# Designing a minibinder against an anti-sigma factor antagonist

Target, an anti-sigma factor antagonist: MIARLGTLGQEHPVTGVTIWRGCAVVHLAGELDLHNAPLLHRTLIELIDGGCRRVVVDATGLNFCDSVGLGVLIDAFKSMHAFSGELRLAAPDRNVRATLRMTGLIDVLGVRDTLQEVLDEFAD

Starting binder: MIKVKSIEKIEAEGLPFALVRVEYKGLNWKAFVPFEGNKAKVVVMADTDEKPEDIFSNPEYKKTLAELIKMIKASKELKAEVKKKLEE

The predicted pose of the binder on its target:
């Protein structure tokens, strides 16, 4: 159980991590920016170091992601890929989705409109 | 400082942005600057032919990026240029 990662500090972008059939669902809320992106980075690195190879970042509660936040997500994406794993992003709101589209990252992160869509694809 | 090369209006997900291309420290960059009540934040990336995932993971770009974002957000001159372009 790693639910306490989402409570380690005020304004932590990770509100929780759920383990589901060997993959990790990392739940985000609020804003992901240069001030709190390192907290997400640590969460993702700990999952990778612990042997997790399939991660979905649940952006349901995420209102904003800046260039530093995108960099953290992409570093994790490349780390997962280097270990033959996968990192996906799910359920970004309109603002975050626009950012991902303008930067060309929709297809890179395998973005889906809902968390369930990603989980269904991982189950296969 | 930063040298503005172009400004154009774009739209993503129905949200309005200004695409501002700049030169800074010998590199080309693009900034996506929201306007007209768009609540997105400014996003900056290197303006190259590289794949986006290689751009965002490149440590050399990351070193300059935070400084550039702060300069873009604080530039009254850039805000005036964007406003002027968007009124055309």
């Amino acid at each position: 159980m790693i639910a306490r990662l989402g409570t380690l500090g005020q304004e932590h972008p990770v509100t929780g991590v759920t383990i589901w059939r060997g993959c990790a669902v990392v739940h985000l809320a609020g804003e992901l920016d240069l001030h709190n992106a390192p907290l997400l980075h640590r969460t993702l690195i700990e999952l990778i170091d612990g042997g997790c190879r399939r991660v979905v970042v649940d952006a349901t509660g995420l209102n904003f992601c800046d260039s530093v936040g995108l960099g953290v997500l992409i570093d994790a994406f490349k780390s997962m890929h280097a270990f033959s794993g996968e990192l996906r992003l799910a359920a970004p709101d309109r603002n975050v989705r626009a950012t991902l589209r303008m930067t060309g990252l929709i297809d890179v992160l395998g973005v889906r409109d809902t968390l369930q869509e990603v989980l269904d694809e991982f189950a296969d | 400082m930063i040298k503005v090369k172009s400004i154009e209006k774009i739209e993503a997900e129905g949200l309005p942005f200004a695409l501002v291309r700049v030169e800074y420290k010998g590199l080309n960059w693009k900034a996506f600057v929201p306007f007209e009540g768009n609540k997105a934040k400014v996003v900056v990336m290197a303006d190259t032919d590289e794949k986006p995932e290689d751009i965002f993971s490149n440590p050399e770009y990351k070193k300059t990026l935070a400084e550039l974002i702060k300069m873009i957000k604080a530039s009254k001159e850039l805000k005036a240029e964007v406003k002027k372009k968007l009124e055309e």

All structures and outcomes here are computed by comparing predicted interfaces, and none is measured.

## The binder's helices and third strand

The first mutant has threonine in place of Phe56 and tyrosine in place of Lys62, and predicted binding falls sharply. In the starting binder, Phe56 on the first helix lies against target Ser67, Leu70, Ile74, Thr103 and Leu105, while Lys62 on the second forms a salt bridge with target Asp75. The mutant has no reliable pose. Losing the large hydrophobic ring, the charge pair or both could explain this, and neither swap is kept.

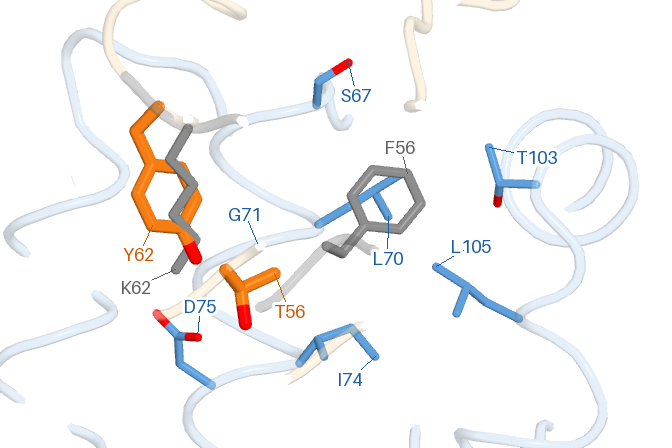
Binder Phe56 to threonine and Lys62 to tyrosine, overlaid on the earlier pose near target Leu70, Ile74 and Asp75, with old side chains gray, new ones orange and target residues blue. In every panel, a dashed line is a polar contact in that particular model; only those that persist from model to model count as bonds in the text.

With aspartate in place of Glu36, on the third strand, the binder is predicted to hold the target more firmly. The swap shortens the side chain and preserves its charge. Neither residue touches the target consistently, so the contacts do not explain the gain. This mutant becomes the working design.

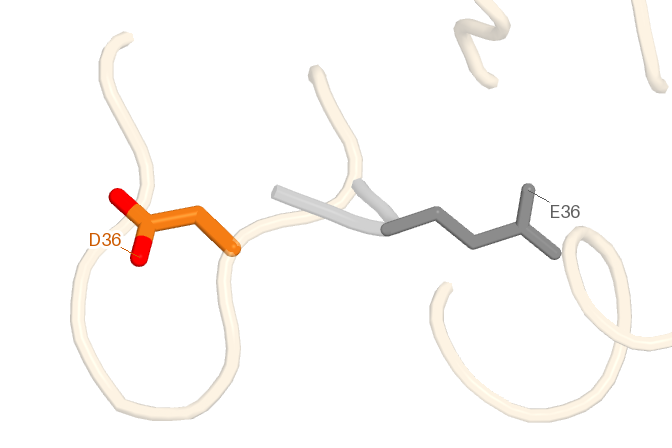
Binder Glu36 to aspartate, with the old binder overlaid on the new pose and no target residue near enough to draw.

## The faces toward target Met102 and Ile74

In a word, glutamate in place of Ala12 is predicted to be neutral. Alanine, on the first strand, rests against target Ala98 and Met102. Glutamate keeps both and adds a salt bridge to target Arg101, perhaps redundantly, since binder Glu13 already pairs with that arginine. Ala12 stays.

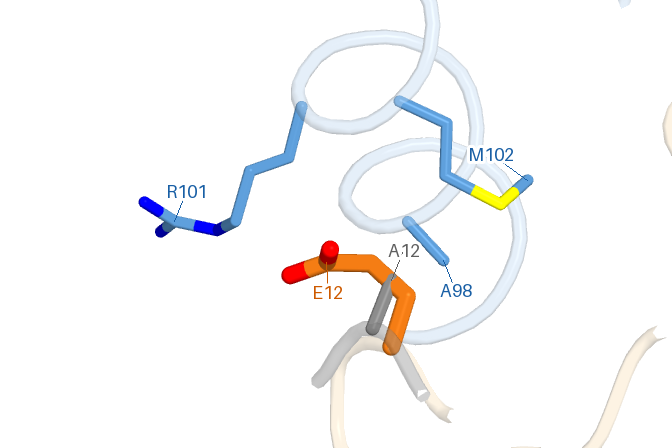
Binder Ala12 to glutamate, beside target Ala98, Arg101 and Met102.

Note on tyrosine in place of Phe17: predicted binding stays put. Both rings reach from the second strand to target Ala98 and Met102, and the added hydroxyl finds no new partner. The swap is dropped.

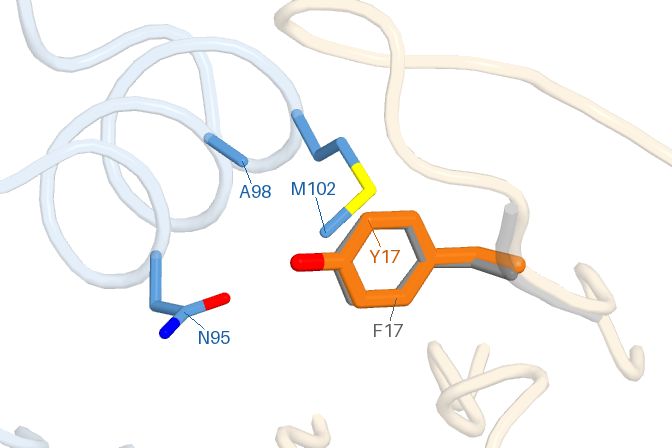
Binder Phe17 to tyrosine, beside target Asn95, Ala98 and Met102.

With tyrosine in place of both Val43 and Phe56, what happens to predicted binding is a steep drop. On the fourth strand, Tyr43 keeps valine's contact with target Thr99 and adds target Asp66. Tyr56 retains target Ser67, Ile74 and Leu105 and gains Gly71, but loses Leu70 and Thr103. Binder Glu53 also leaves target Lys78. A hydroxyl may sit poorly in this largely nonpolar patch, though the bulk at 43 could also be responsible. Both swaps are discarded.

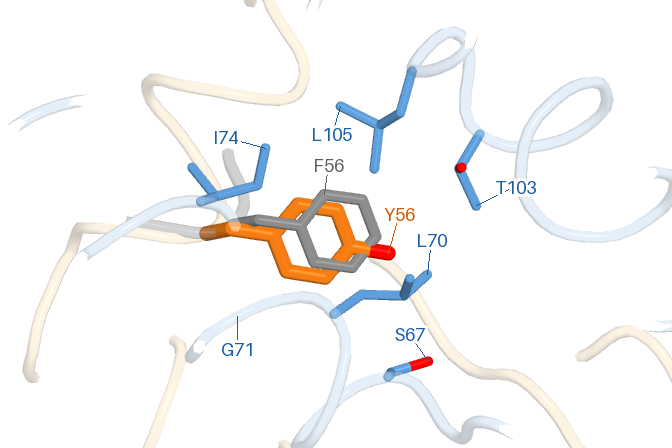
Binder Phe56 to tyrosine, among target Ser67, Leu70, Gly71, Ile74, Thr103 and Leu105.

Given tryptophan in place of Phe17, the binder is expected to hold the target about as firmly. The larger ring still covers target Ala98 and Met102 and extends to Asn95. Taken with the tyrosine result, this suggests that any of the three aromatics will serve. Phe17 remains.

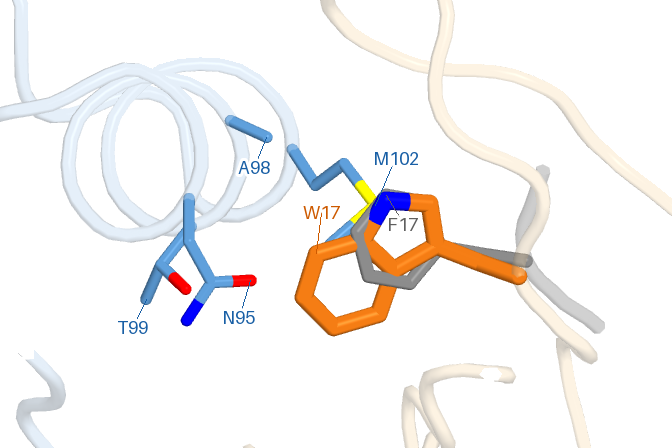
Binder Phe17 to tryptophan, beside target Asn95, Ala98, Thr99 and Met102.

My one-word forecast for phenylalanine in place of Ile10 is neutral. Either side chain leans from the first strand onto target Met102 alone, so the ring seems to add little. The working design is unchanged.

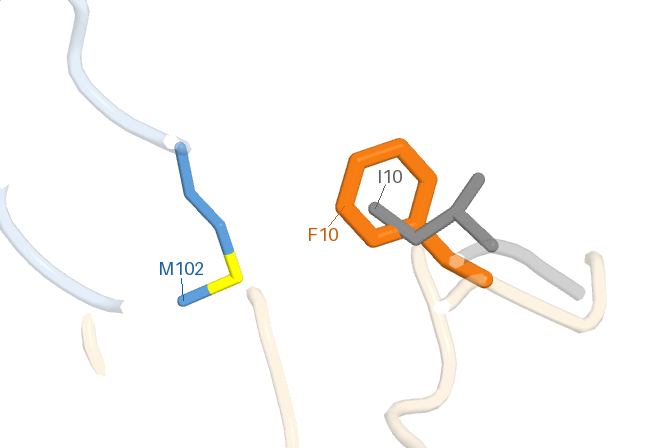
Binder Ile10 to phenylalanine, beside target Met102.

Note on tryptophan in place of Phe56 with glycine in place of Ser57: predicted binding goes far down. Tryptophan touches the same target residues as phenylalanine, but glycine gives up serine's hydrogen bond to target Lys78 and only grazes the surface. Binder Pro52, Glu53 and Leu65 lose contact with target Leu105, Lys78 and Ser67, respectively. The bigger ring may push the helix outward, or glycine may loosen it. Neither is carried forward.

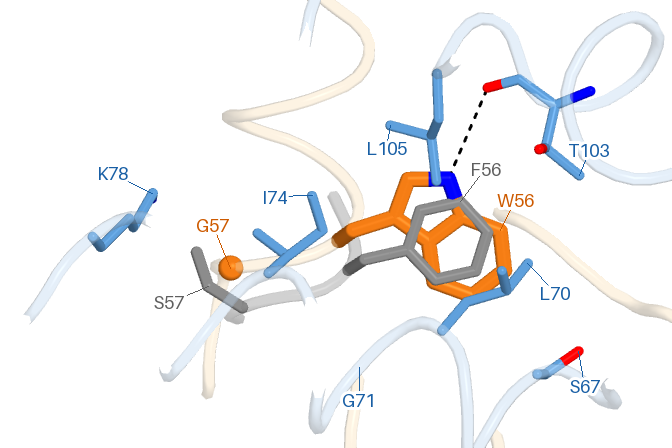
Binder Phe56 to tryptophan and Ser57 to glycine, near target Leu70, Ile74, Lys78 and Leu105.

## Around target Ser67 and Lys78

With lysine in place of Pro34 and methionine in place of Leu65, predicted binding goes up. On the third strand, proline has no stable contact and lysine just brushes target Asn95. On the second helix, methionine rests on target Ser67 as leucine does. Elsewhere, binder Ile69 meets target Asp66, binder Glu53 gains a backbone hydrogen bond with target Lys78, and binder Asp36 comes near the like-charged target Glu31. The binder may be settling differently, but neither swap can be credited alone. Both enter the working design.

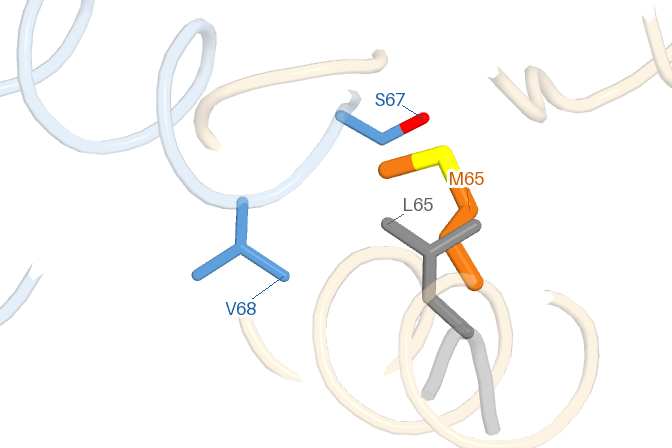
Binder Leu65 to methionine, beside target Ser67 and Val68.

With asparagine in place of Asp54, the modelled hold on the target is about as firm. A salt bridge from the first helix to target Lys78 becomes a hydrogen bond, so a neutral polar partner appears sufficient. Asp54 stays.

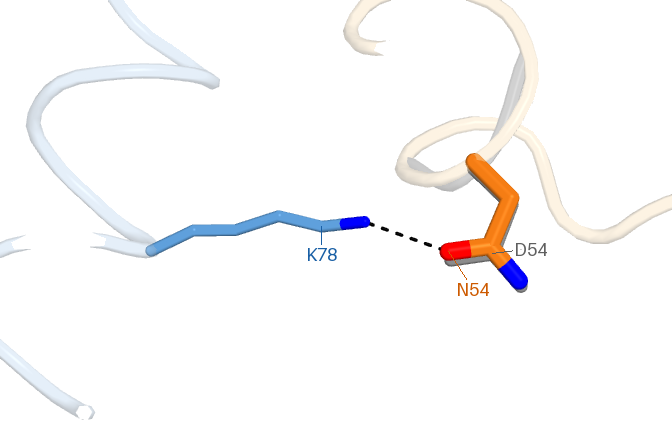
Binder Asp54 to asparagine, beside target Lys78.

## Around target Arg97 and Thr103

Summed up in a word, the prediction for tyrosine in place of Phe32 is neutral. Phenylalanine, on the third strand, lies against target Met102 and Thr103. Tyrosine keeps Met102 and trades Thr103 for a hydrogen bond to the Met102 backbone, apparently an even exchange. It is not adopted.

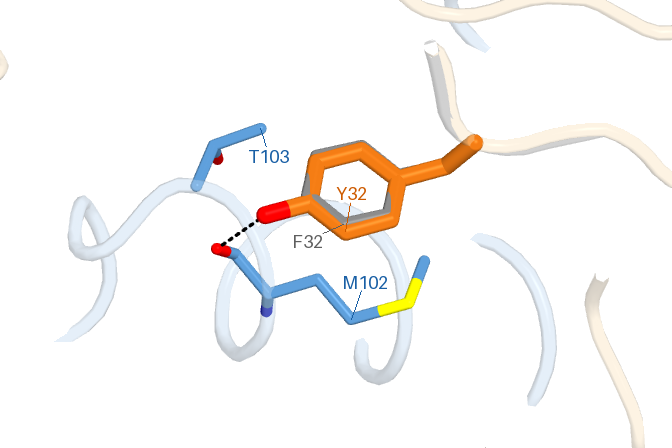
Binder Phe32 to tyrosine, beside target Met102 and Thr103.

Note on leucine in place of Glu13 with glutamate in place of Met45: predicted binding plunges. Glu13, in a loop, forms salt bridges with target Arg97 and Arg101 and a backbone hydrogen bond with Arg94. Met45, on the fourth strand, sits on target Thr103. In the mutant the pose shifts, Leu13 merely skims target Ile48, and Glu45 finds no lasting partner. Binder Gly14, Glu53 and Phe56 lose contacts too. Removing a charge from the arginines and adding one at a packing site could each do harm. Both swaps are dropped.

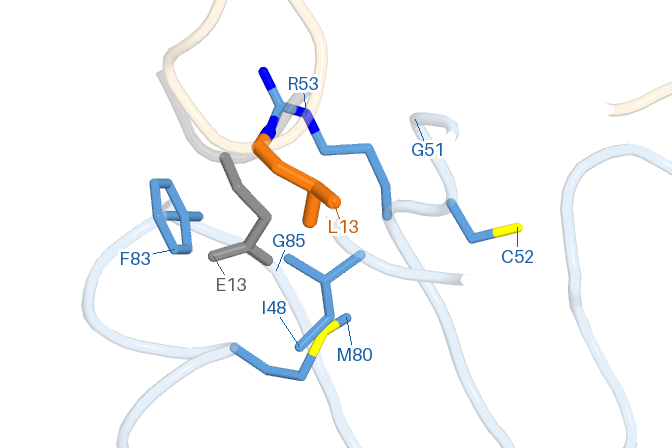
Binder Glu13 to leucine, with the old binder overlaid on the new pose near target Ile48, Arg53, Met80 and Phe83.

What happens with tryptophan in place of Phe32 and isoleucine in place of Asp36 is that predicted binding holds level. Tryptophan keeps target Met102 and Thr103. Isoleucine removes the like-charge pairing with target Glu31 and hardly touches it. That repulsion may be mild, or the swaps may offset each other. Neither is kept.

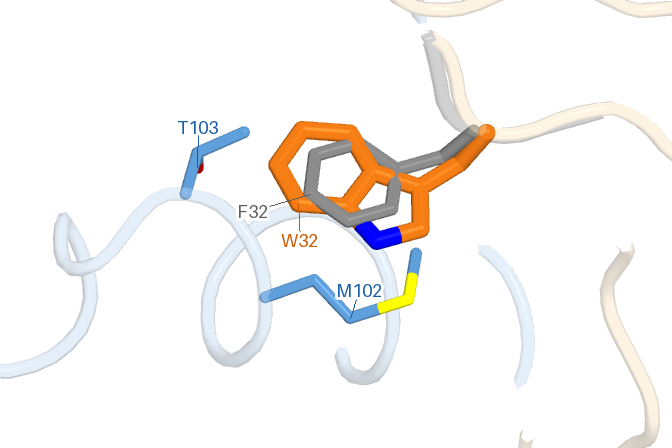
Binder Phe32 to tryptophan, beside target Met102 and Thr103.

With asparagine in place of Pro52, the binder is computed to hold on about as well. Proline, on the first helix, nestles against target Gly104 and Leu105. Asparagine instead hydrogen-bonds to the target Thr103 backbone, while binder Glu53 loses its backbone bond with target Lys78. Gains and losses seem to balance, and Pro52 stays.

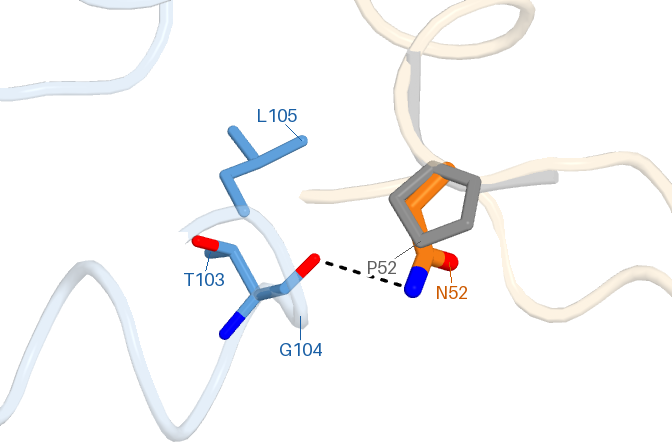
Binder Pro52 to asparagine, beside target Thr103, Gly104 and Leu105.

## The first helix and the second and fourth strands

If I had to give alanine in place of Val42 with serine in place of Glu53 one word, it would be neutral, as predicted. At 42, on the fourth strand, both residues only graze target Phe64 and Asp66. Serine keeps the backbone bond with target Lys78 and the contact with Val108, but no longer packs against Ile74 or Lys78. The long acidic side chain looks dispensable in this pairing. The working design stands.

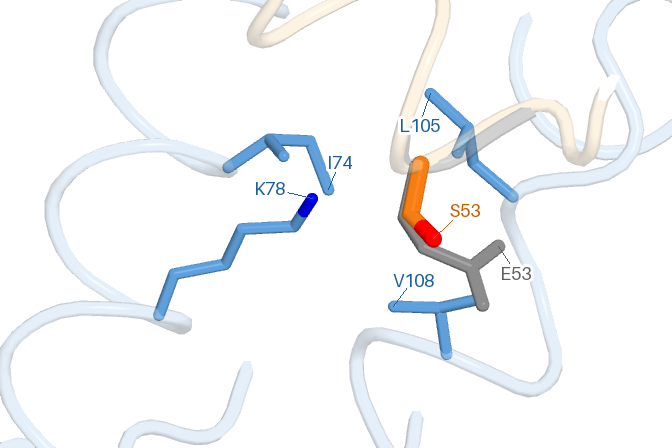
Binder Glu53 to serine, near target Ile74, Lys78, Leu105 and Val108.

Note on phenylalanine in place of Leu15: expected binding barely moves. Both reach from the second strand to target Arg94 and Asn95. Binder Gly14 loses its backbone hydrogen bond to target Arg94, with little apparent net cost. Leu15 is retained.

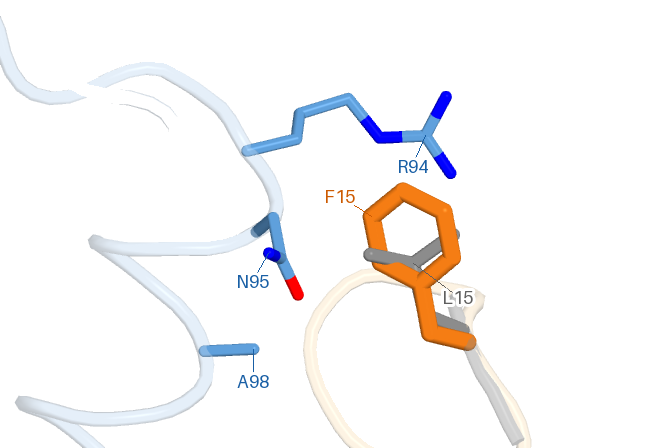
Binder Leu15 to phenylalanine, beside target Arg94, Asn95 and Ala98.

With tyrosine in place of Val42, predicted binding goes down. Like valine, it scarcely meets target Phe64 and Asp66. The losses lie elsewhere: binder Glu53 gives up its backbone bond with target Lys78, and binder Ile69 and Lys70 leave target Asp66 and Leu34. Since alanine is tolerated alongside Ser53, the ring's bulk may be disturbing the second helix. Val42 stays.

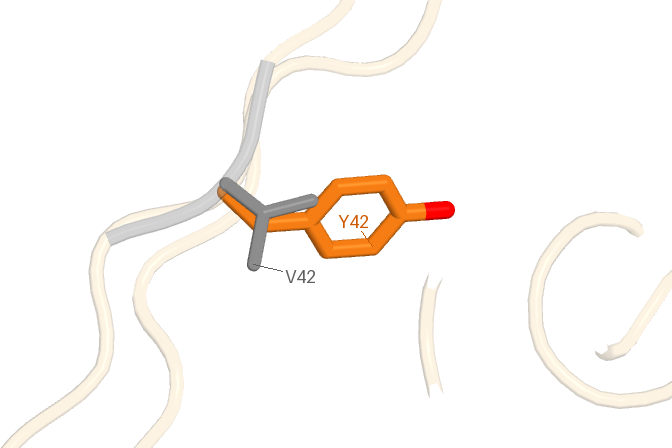
Binder Val42 to tyrosine, with no target residue near enough to draw.

## The whole interface

The best design carries Lys34, Asp36 and Met65, and is predicted to bind far better than the starting binder, with a confidently modelled interface.

Final binder: MIKVKSIEKIEAEGLPFALVRVEYKGLNWKAFVKFDGNKAKVVVMADTDEKPEDIFSNPEYKKTMAELIKMIKASKELKAEVKKKLEE

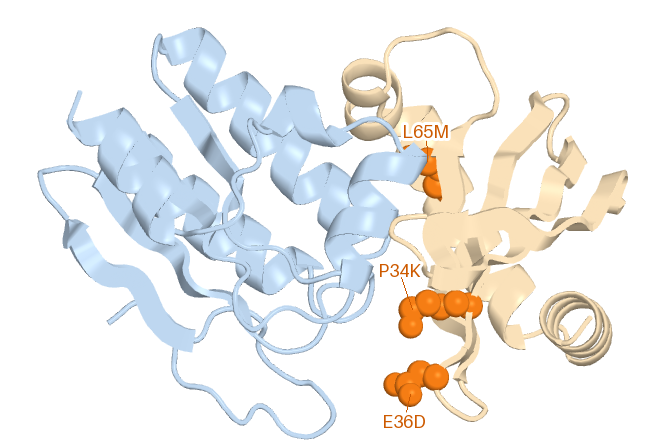
The final complex, with the target pale blue, the binder pale orange and the side chains that differ from the start as orange spheres.

The predictions favor hydrophobic cover over target Ala98, Met102 and Thr103, supplied by binder Ala12, Phe17, Phe32 and Met45. Any of the three aromatics appears to serve at 17 or 32. They also favor phenylalanine at binder 56, against target Leu70, Ile74 and Leu105. Every mutant that replaces it fares much worse, although each carries a second swap.

Around this packing, the favored design sets binder Glu13 against target Arg97 and Arg101, binder Lys62 against target Asp75, and polar residues at binder 54 and 57 against target Lys78. A charge at 54 seems optional. Aspartate is preferred to glutamate at binder 36, and Lys34 with Met65 helps as a pair, for reasons the direct contacts leave unclear.

The predictions argue against tyrosine at binder 42 and against combining a nonpolar residue at 13 with an acid at 45. They also counsel caution with bulk at 43, glycine at 57 and losing the charge at 62, each tried only alongside a swap at 56. Larger side chains at 10, 15 and 17, or an extra salt bridge from 12, bring no predicted gain.